Client: My target is a bacterial DUF262 domain-containing protein, possibly just one domain of it. The site is a patch of helices and loops that mixes hydrophobic and charged side chains.

The target sequence is: MSRTINFQTISWFWDLYNRNLLELDPPYQRRSVWNQDYKDFFIDTVLNSYPAPAIFIYQEITPEGVSKISIVDGKQRLSTLFEFANNEFPVYEKATIERLRGKYFKDLDTEVKQNFWKYQFAI

My starting antibody Fv is: VH: EVQLVESGGGLVQPGGSLRLSCAASGYTEPLKSVNWVRQAPGKGLEWVGWIRALFNEATYAADFKRRFTFSLDTSKSTAYLQMNSLRAEDTAVYYCAKGLGDESGTVKTLDVWGQGTLVTVSS VL: DIQMTQSPSSLSASVGDRVTITCSASQDIRSYLNWYQQKPGKAPKVLIYFATHLESGVPSRFSGSGSGTDFTLTISSLQPEDFATYYCQQYLNFPLTFGQGTKVEIK

Co-folded model of the target and the binder:
């Protein structure tokens, strides 16, 4: 079992996703799809810089030297972050930071966006 | 403009199989997600399910989980719906539909629809 | 699953009438509701998203209101091209669900 505890940013996962370097678990399973309440709670956690559970990954380096990252645990957390960054839903209308309520990611000020990208997970 | 075109509909006997295609065109962005919606003659709209490239994630409405399989070929900007064990009640026009990414501030708003392809399941 | 119930199932109206269609959700969907128009033989077309937001290119005589569980589509002055079937659809959570539709016919 090759598990390493380290820290990586949302930006790091976003880059892997956009470069098609996130590998899916080979046996596809019916997933626990978060409802919007869970997504809203998680975004609120991240925007407040509160800690979140670790994301467990498995890294495989192919004979060709390509690094492939598989998400063992944390798919719904990552999916939620990507959905929010893609402006797929706004900050919850009752979010703890009142000035952010109802704003889509694109409408957040620069400092908030940068803090979002810099947010770290134990991995 | 983004356009979706369904194909592969036709007449099939009960118990048979059919594969529908949904080809995207009009912009070079890869097809990242699609919804399948059907409409039986004279009836309302029924969501069949959804697939996206991120984590090869798919969700099926309960009635279709065992018989229908979605796939997405991002390199061809084409989605597929494999239908097996077809029944007479599966007779419907099948649409593929997607949300645009999100300058409008919504997700799962089905902004783009194909023209539909008719599937008839009859002896 | 979130059930969507539209009322009425059909209505007859004259050009120039004010038409109101309602949609009720079986649970709180906040403002995650779309309205679609569908003409015979055609795919549905988005009119309203996020309960109240008018889609680009849609005439201003269409409006949406409501939040939570009760929603309304209003056509302020019905035009000949508005005779169609209208659907609400929630998108708070999967599975996406539609109302059964409301057919608007010429009186």

Consultant: Binder residues carry HC or LC for heavy or light chain, numbered sequentially along each, and unprefixed residues are the target's. Every structure and binding change here is a computational prediction, not an observation. Each candidate is compared with the template, the best design so far.

Client: In CDR-H2, HC Phe55 rests against Ile71, Lys75 and Leu78, and HC Glu57 hydrogen-bonds to Gln76. LC Asn93 touches Asn35 and bonds to Gln36's backbone. Should I expect HC Phe55Asp + HC Glu57Gly + LC Asn93His to boost binding?

Consultant: No, expect a steep decline, with no reliable placement on the target. Losing both an aromatic ring and a hydrogen-bonding side chain may be too much, though the mutations can't be judged separately.

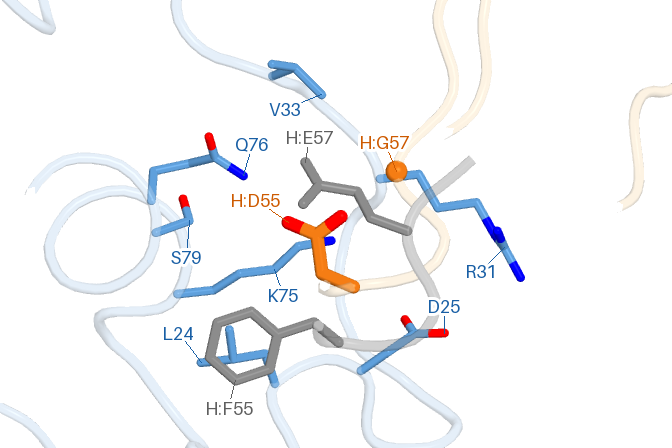
HC Phe55Asp + HC Glu57Gly near Leu24, Lys75 and Gln76, with old side chains gray, new ones orange and target residues blue. Dashes in these pictures mark polar contacts in a single prediction; a bond that most other predictions lack is treated as absent in the text.

Client: HC Asn56 lies against Leu24, while HC Gly105 has no steady partner. Does HC Phe55Leu + HC Asn56His + HC Gly105Ser help or hurt?

Consultant: It is predicted to hurt, and the binding position becomes uncertain. Leucine stays hydrophobic but may not replace a flat ring; either other mutation could also be responsible.

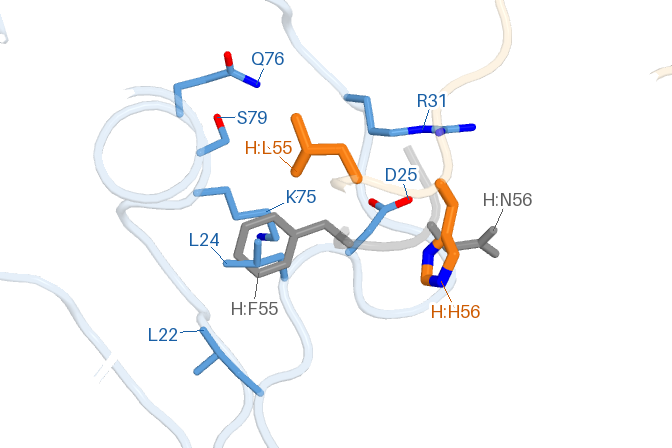
HC Phe55Leu + HC Asn56His beside Leu24, Asp25 and Lys75.

Client: HC Leu54 nestles against Tyr17, Ser79 and Phe82. Would you expect HC Leu54Asp to help this binder engage the target?

Consultant: No, it should hinder engagement severely. No convincing complex emerges. In this template, the leucine's hydrophobic contact seems hard to give up for a charge.

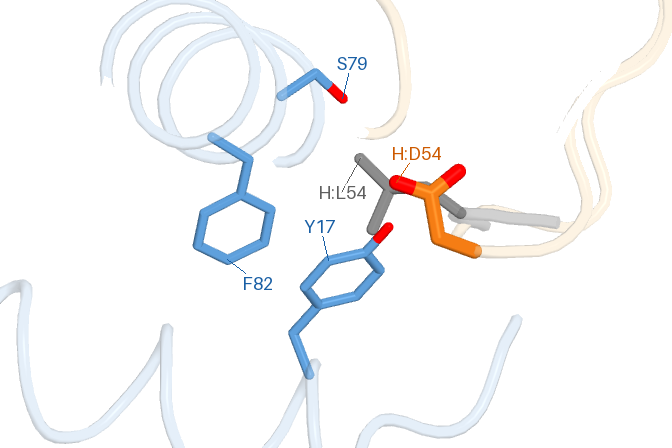
HC Leu54Asp laid onto the template's pose, with Tyr17, Ser79 and Phe82.

Client: LC Arg30 forms salt bridges with Asp37 and Asp40 and leans on Tyr92. HC Asp102 has no lasting contact. Is HC Asn56Leu + HC Asp102Glu + LC Arg30Lys a stronger or weaker binder than the template?

Consultant: Much weaker, by prediction, with no settled pose. Lysine keeps the charge but lacks arginine's broad guanidinium group, which can span two carboxylates. That is only one possible cause among three mutations.

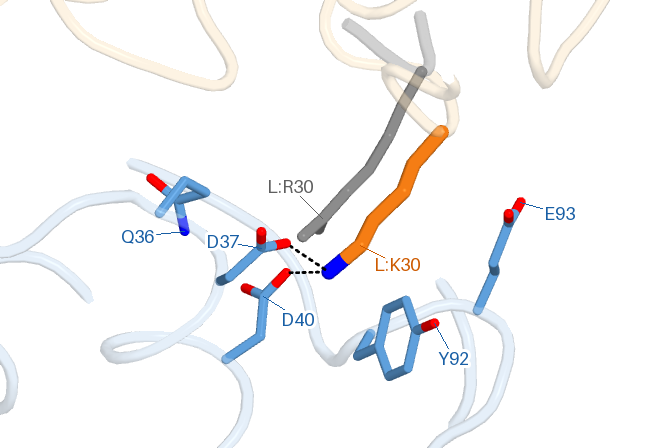
LC Arg30Lys near Asp37, Asp40 and Tyr92.

Client: LC Phe50, in CDR-L2, only grazes Pro90 and Tyr104. Should I expect LC Phe50Ala to boost binding?

Consultant: No, expect a large drop, and the binder can't be placed with confidence. Such light contacts don't explain that; perhaps the ring supports neighboring loops.

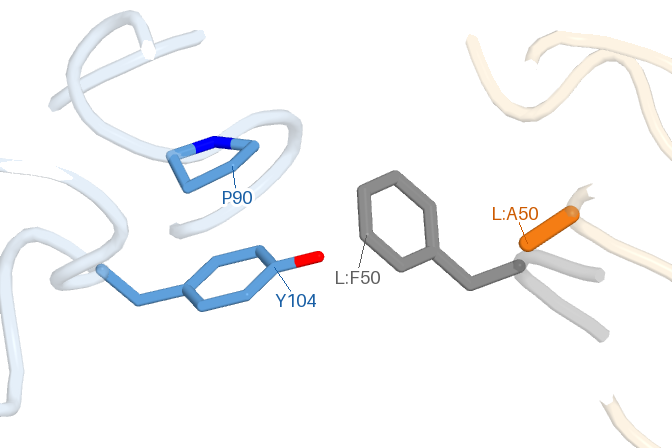
LC Phe50Ala beside Pro90 and Tyr104.

Client: HC Val107, in CDR-H3, sits against Glu88, whereas HC Asp102 and LC His53 make no steady contact. Does HC Asp102Gly + HC Val107Tyr + LC His53Arg help or hurt?

Consultant: It helps in the prediction, so all three carry forward in a new template. HC Tyr107 stays against Glu88 and adds a hydrogen bond to it through its own backbone. LC Arg53 reaches Tyr104, HC Gly102 brushes Asn86 and Asn87, and HC Asn56 leaves Leu24. Longer side chains and one less negative charge may suit this acidic region, but no single mutation can take the credit.

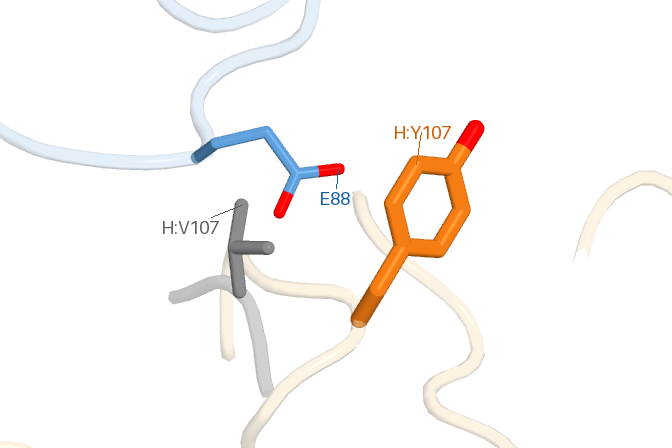
HC Val107Tyr beside Glu88, with the old binder laid onto the new pose.

Client: HC Phe55 now touches Leu24, Ile71 and Lys75. Would you expect HC Phe55Asn to help engagement?

Consultant: No, it should hinder it greatly. HC Asn55 touches Leu24 and hydrogen-bonds to its backbone, and HC Leu54 also reaches Leu24, but the Ile71 and Lys75 contacts go. Apparently a polar bond can't replace the ring's broad surface.

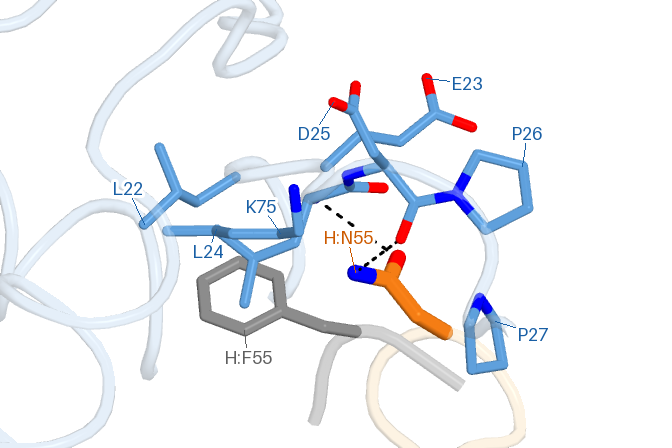
HC Phe55Asn near Leu24, Asp25 and Lys75.

Client: HC Thr106 lies against Glu88 and hydrogen-bonds to it. LC Arg53 meets Tyr104, and LC Asn93 holds Asn35 and Gln36. Is HC Thr106Arg + LC Arg53Lys + LC Asn93His stronger or weaker than the template?

Consultant: It is predicted to be weaker. HC Arg106 bonds to Glu88 through its backbone but forms no salt bridge. LC Lys53 and LC His93 merely skim their partners, and the bond to Gln36 disappears. Looser fit at all three positions probably adds up.

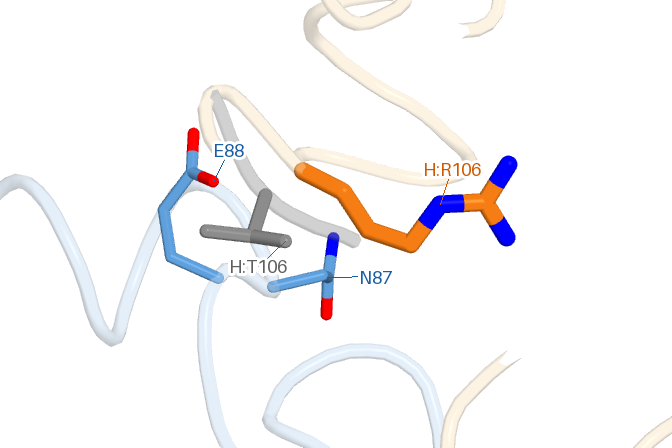
HC Thr106Arg beside Asn87 and Glu88.

Client: HC Arg52 pairs with Glu83, HC Gly102 brushes Asn86 and Asn87, and LC Tyr32 rests against Gln36. Should I expect a boost from HC Arg52Asp + HC Gly102Asn + LC Tyr32Phe?

Consultant: No, expect a sharp decline and no dependable pose. Reversing the charge opposite Glu83 is the obvious suspect, though the lost hydroxyl or added side chain could matter too.

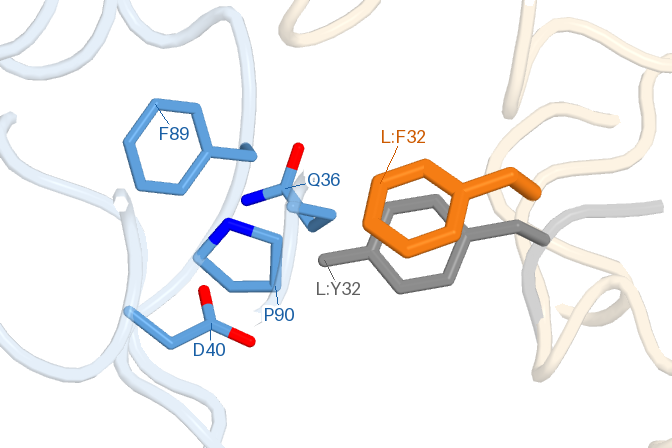
LC Tyr32Phe near Gln36, Asp40 and Pro90.

Client: HC Gly105 lightly touches Asn86, Asn87 and Glu88, and LC Leu92 lies against Gln36. Does HC Gly102Leu + HC Gly105Arg + LC Leu92Glu help or hurt?

Consultant: It is predicted to hurt badly, leaving the complex ill-defined. Replacing two glycines may crowd or stiffen CDR-H3, and LC Glu92 would bring negative charge near Asp37.

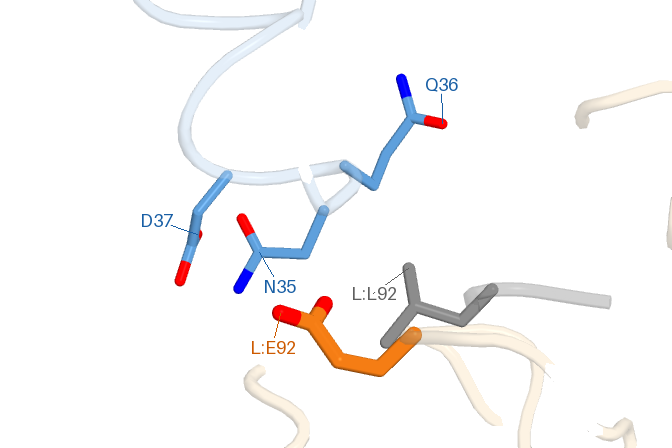
LC Leu92Glu near Asn35, Gln36 and Asp37.

Client: HC Leu54 still contacts Tyr17, Ser79 and Phe82. Would you expect HC Leu54Val to help engagement?

Consultant: No, it should hinder it considerably, and no clear binding position remains. Valine is shorter and branches nearer the backbone, so it may fit poorly despite being hydrophobic.

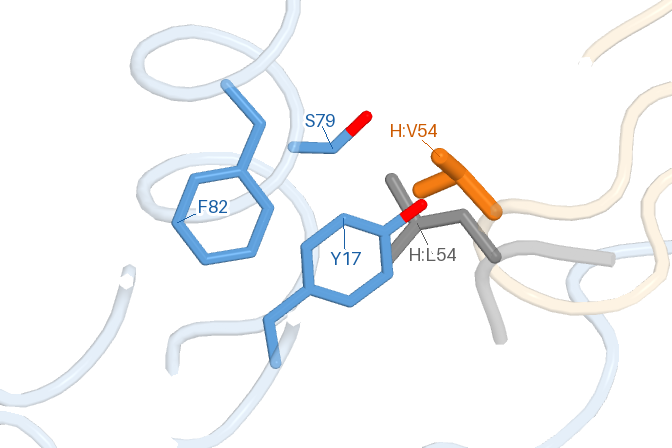
HC Leu54Val with Tyr17, Ser79 and Phe82.

Client: HC Phe55 sits among Leu24, Ile71 and Lys75. Is HC Phe55Lys stronger or weaker than the template?

Consultant: Far weaker, in the prediction, without a trustworthy pose. It removes the ring and would put a positive charge near Lys75. Together with the asparagine result, that suggests the ring itself matters.

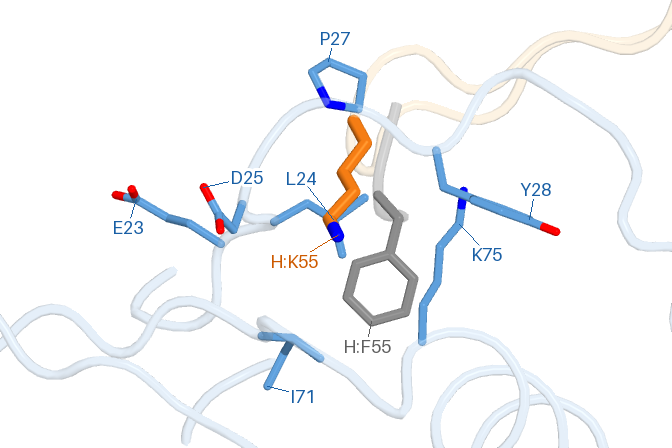
HC Phe55Lys laid onto the template's pose, near Leu24, Ile71 and Lys75.

Client: In this template, with HC Leu54 against Tyr17, Ser79 and Phe82, should I expect HC Leu54Asp to boost binding?

Consultant: Yes, a boost is likely, and this becomes the template. The pose shifts, and HC Asp54 touches Tyr17 and hydrogen-bonds to it. HC Phe55 leaves Lys75 for Tyr17 and Phe82, while HC Arg52 switches its salt bridge from Glu83 to Glu88. The ring seems to take over the leucine's hydrophobic role. This same mutation fared very poorly in the starting design, so the three intervening mutations presumably make the rearrangement possible.

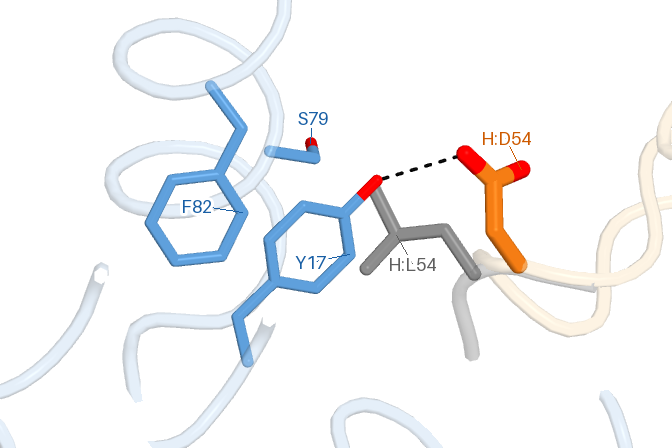
HC Leu54Asp with Tyr17, Ser79 and Phe82.

Client: Now HC Ala58 grazes Gln29 and Arg31, HC Gly105 shares a backbone-to-backbone hydrogen bond with Glu88, and LC Phe94 covers Val33. Does HC Ala58Asn + HC Gly105Phe + LC Phe94Arg help or hurt?

Consultant: The prediction is that it hurts. The pose moves: HC Phe105 meets Asn87 and Lys106, HC Asn58 has no steady partner, and LC Arg94 hardly reaches Val33. HC Thr106 gains contact with Glu88, LC Tyr49 with Tyr104, and LC Tyr32 bonds to Gln36. Those gains apparently don't offset the thinner cover on Val33 and the lost backbone bonds from HC Gly105 to Glu88 and LC Asn93 to Gln36.

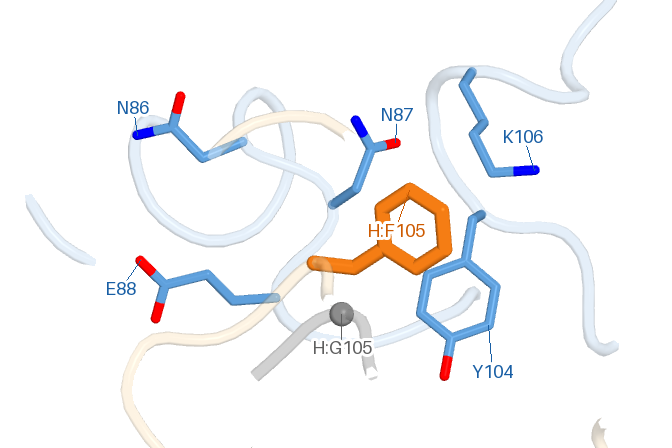
HC Gly105Phe near Asn87, Glu88 and Lys106.

Client: HC Phe55 contacts Tyr17, Leu24, Ser79, Phe82 and Glu83, HC Asn56 touches Asp25, and HC Gly105 bonds to Glu88. Would you expect HC Phe55Arg + HC Asn56His + HC Gly105Tyr to help engagement?

Consultant: No, it should hinder it severely, and the binder's placement becomes doubtful. Arginine probably suits that largely hydrophobic patch poorly, and tyrosine may disturb the close backbone approach to Glu88.

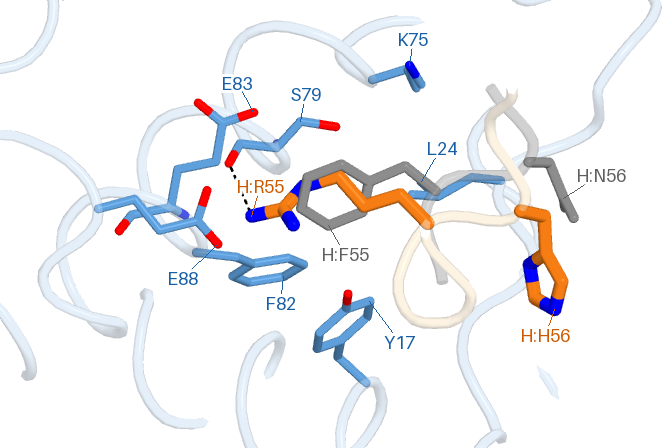
HC Phe55Arg + HC Asn56His near Tyr17, Leu24 and Phe82.

Client: HC Arg52 pairs with Glu88, LC Arg30 with Asp37 and Asp40, and LC Arg53 lies against Tyr104. Is HC Arg52Lys + LC Arg30Gln + LC Arg53Asn stronger or weaker than the template?

Consultant: It is expected to be far weaker, with no well-defined complex. Three arginines go at once, taking two positive charges from an acidic site. Neutral glutamine can't form salt bridges, though its share of the loss is unknown.

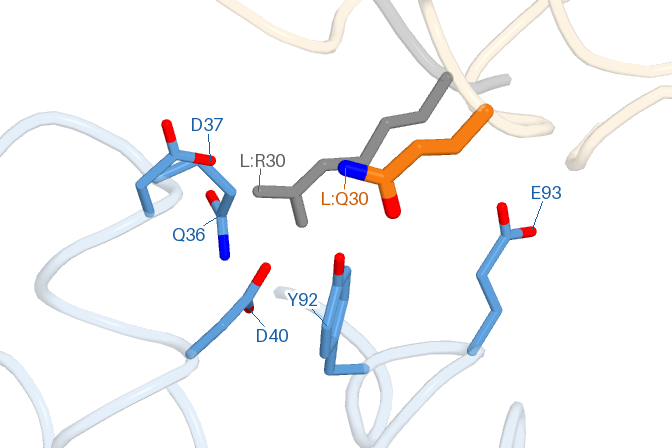
LC Arg30Gln near Asp37, Asp40 and Tyr92.

Client: Which design comes out best overall?

Consultant: The one carrying HC Leu54Asp + HC Asp102Gly + HC Val107Tyr + LC His53Arg. It is predicted to bind far better than the start, with moderate confidence in its interface.

Its sequence is: VH: EVQLVESGGGLVQPGGSLRLSCAASGYTEPLKSVNWVRQAPGKGLEWVGWIRADFNEATYAADFKRRFTFSLDTSKSTAYLQMNSLRAEDTAVYYCAKGLGGESGTYKTLDVWGQGTLVTVSS VL: DIQMTQSPSSLSASVGDRVTITCSASQDIRSYLNWYQQKPGKAPKVLIYFATRLESGVPSRFSGSGSGTDFTLTISSLQPEDFATYYCQQYLNFPLTFGQGTKVEIK

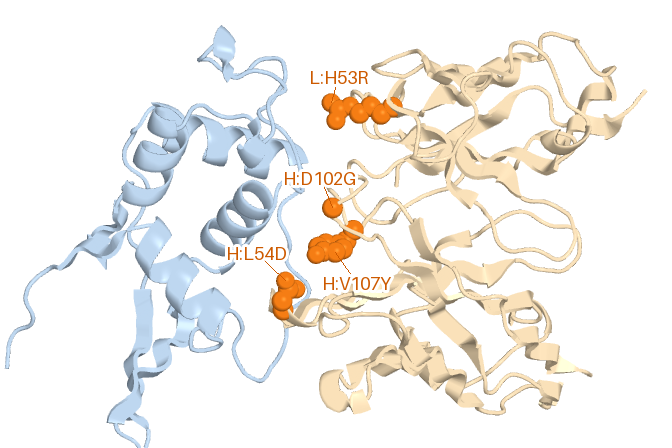
The whole final complex, with the target pale blue, the binder pale orange and side chains that differ from the start as orange spheres.

Client: So what does this target want from a binder?

Consultant: The predictions favor an aromatic ring at HC Phe55, against Tyr17, Leu24 and Phe82, and another at LC Phe50, against Pro90. Beside the first, HC Asp54 bonds to Tyr17, but is favored only with the CDR-H3 and CDR-L2 mutations present.

They also favor arginines facing the acids: HC Arg52 at Glu88, and LC Arg30 at Asp37 and Asp40. HC Gly105 and HC Tyr107 fit closely around Glu88, and LC Arg53 reaches Tyr104. LC Tyr32, LC Leu92, LC Asn93 and LC Phe94 hold the stretch from Val33 to Gln36, while HC Glu57 pairs with Lys75. Support for these comes from modelled contacts and combined mutations, so it is less certain.

The predictions argue against losing either phenylalanine ring or putting valine at HC position 54. More tentatively, avoid replacing those arginines, even with lysine, or adding bulk at HC Gly102 and HC Gly105.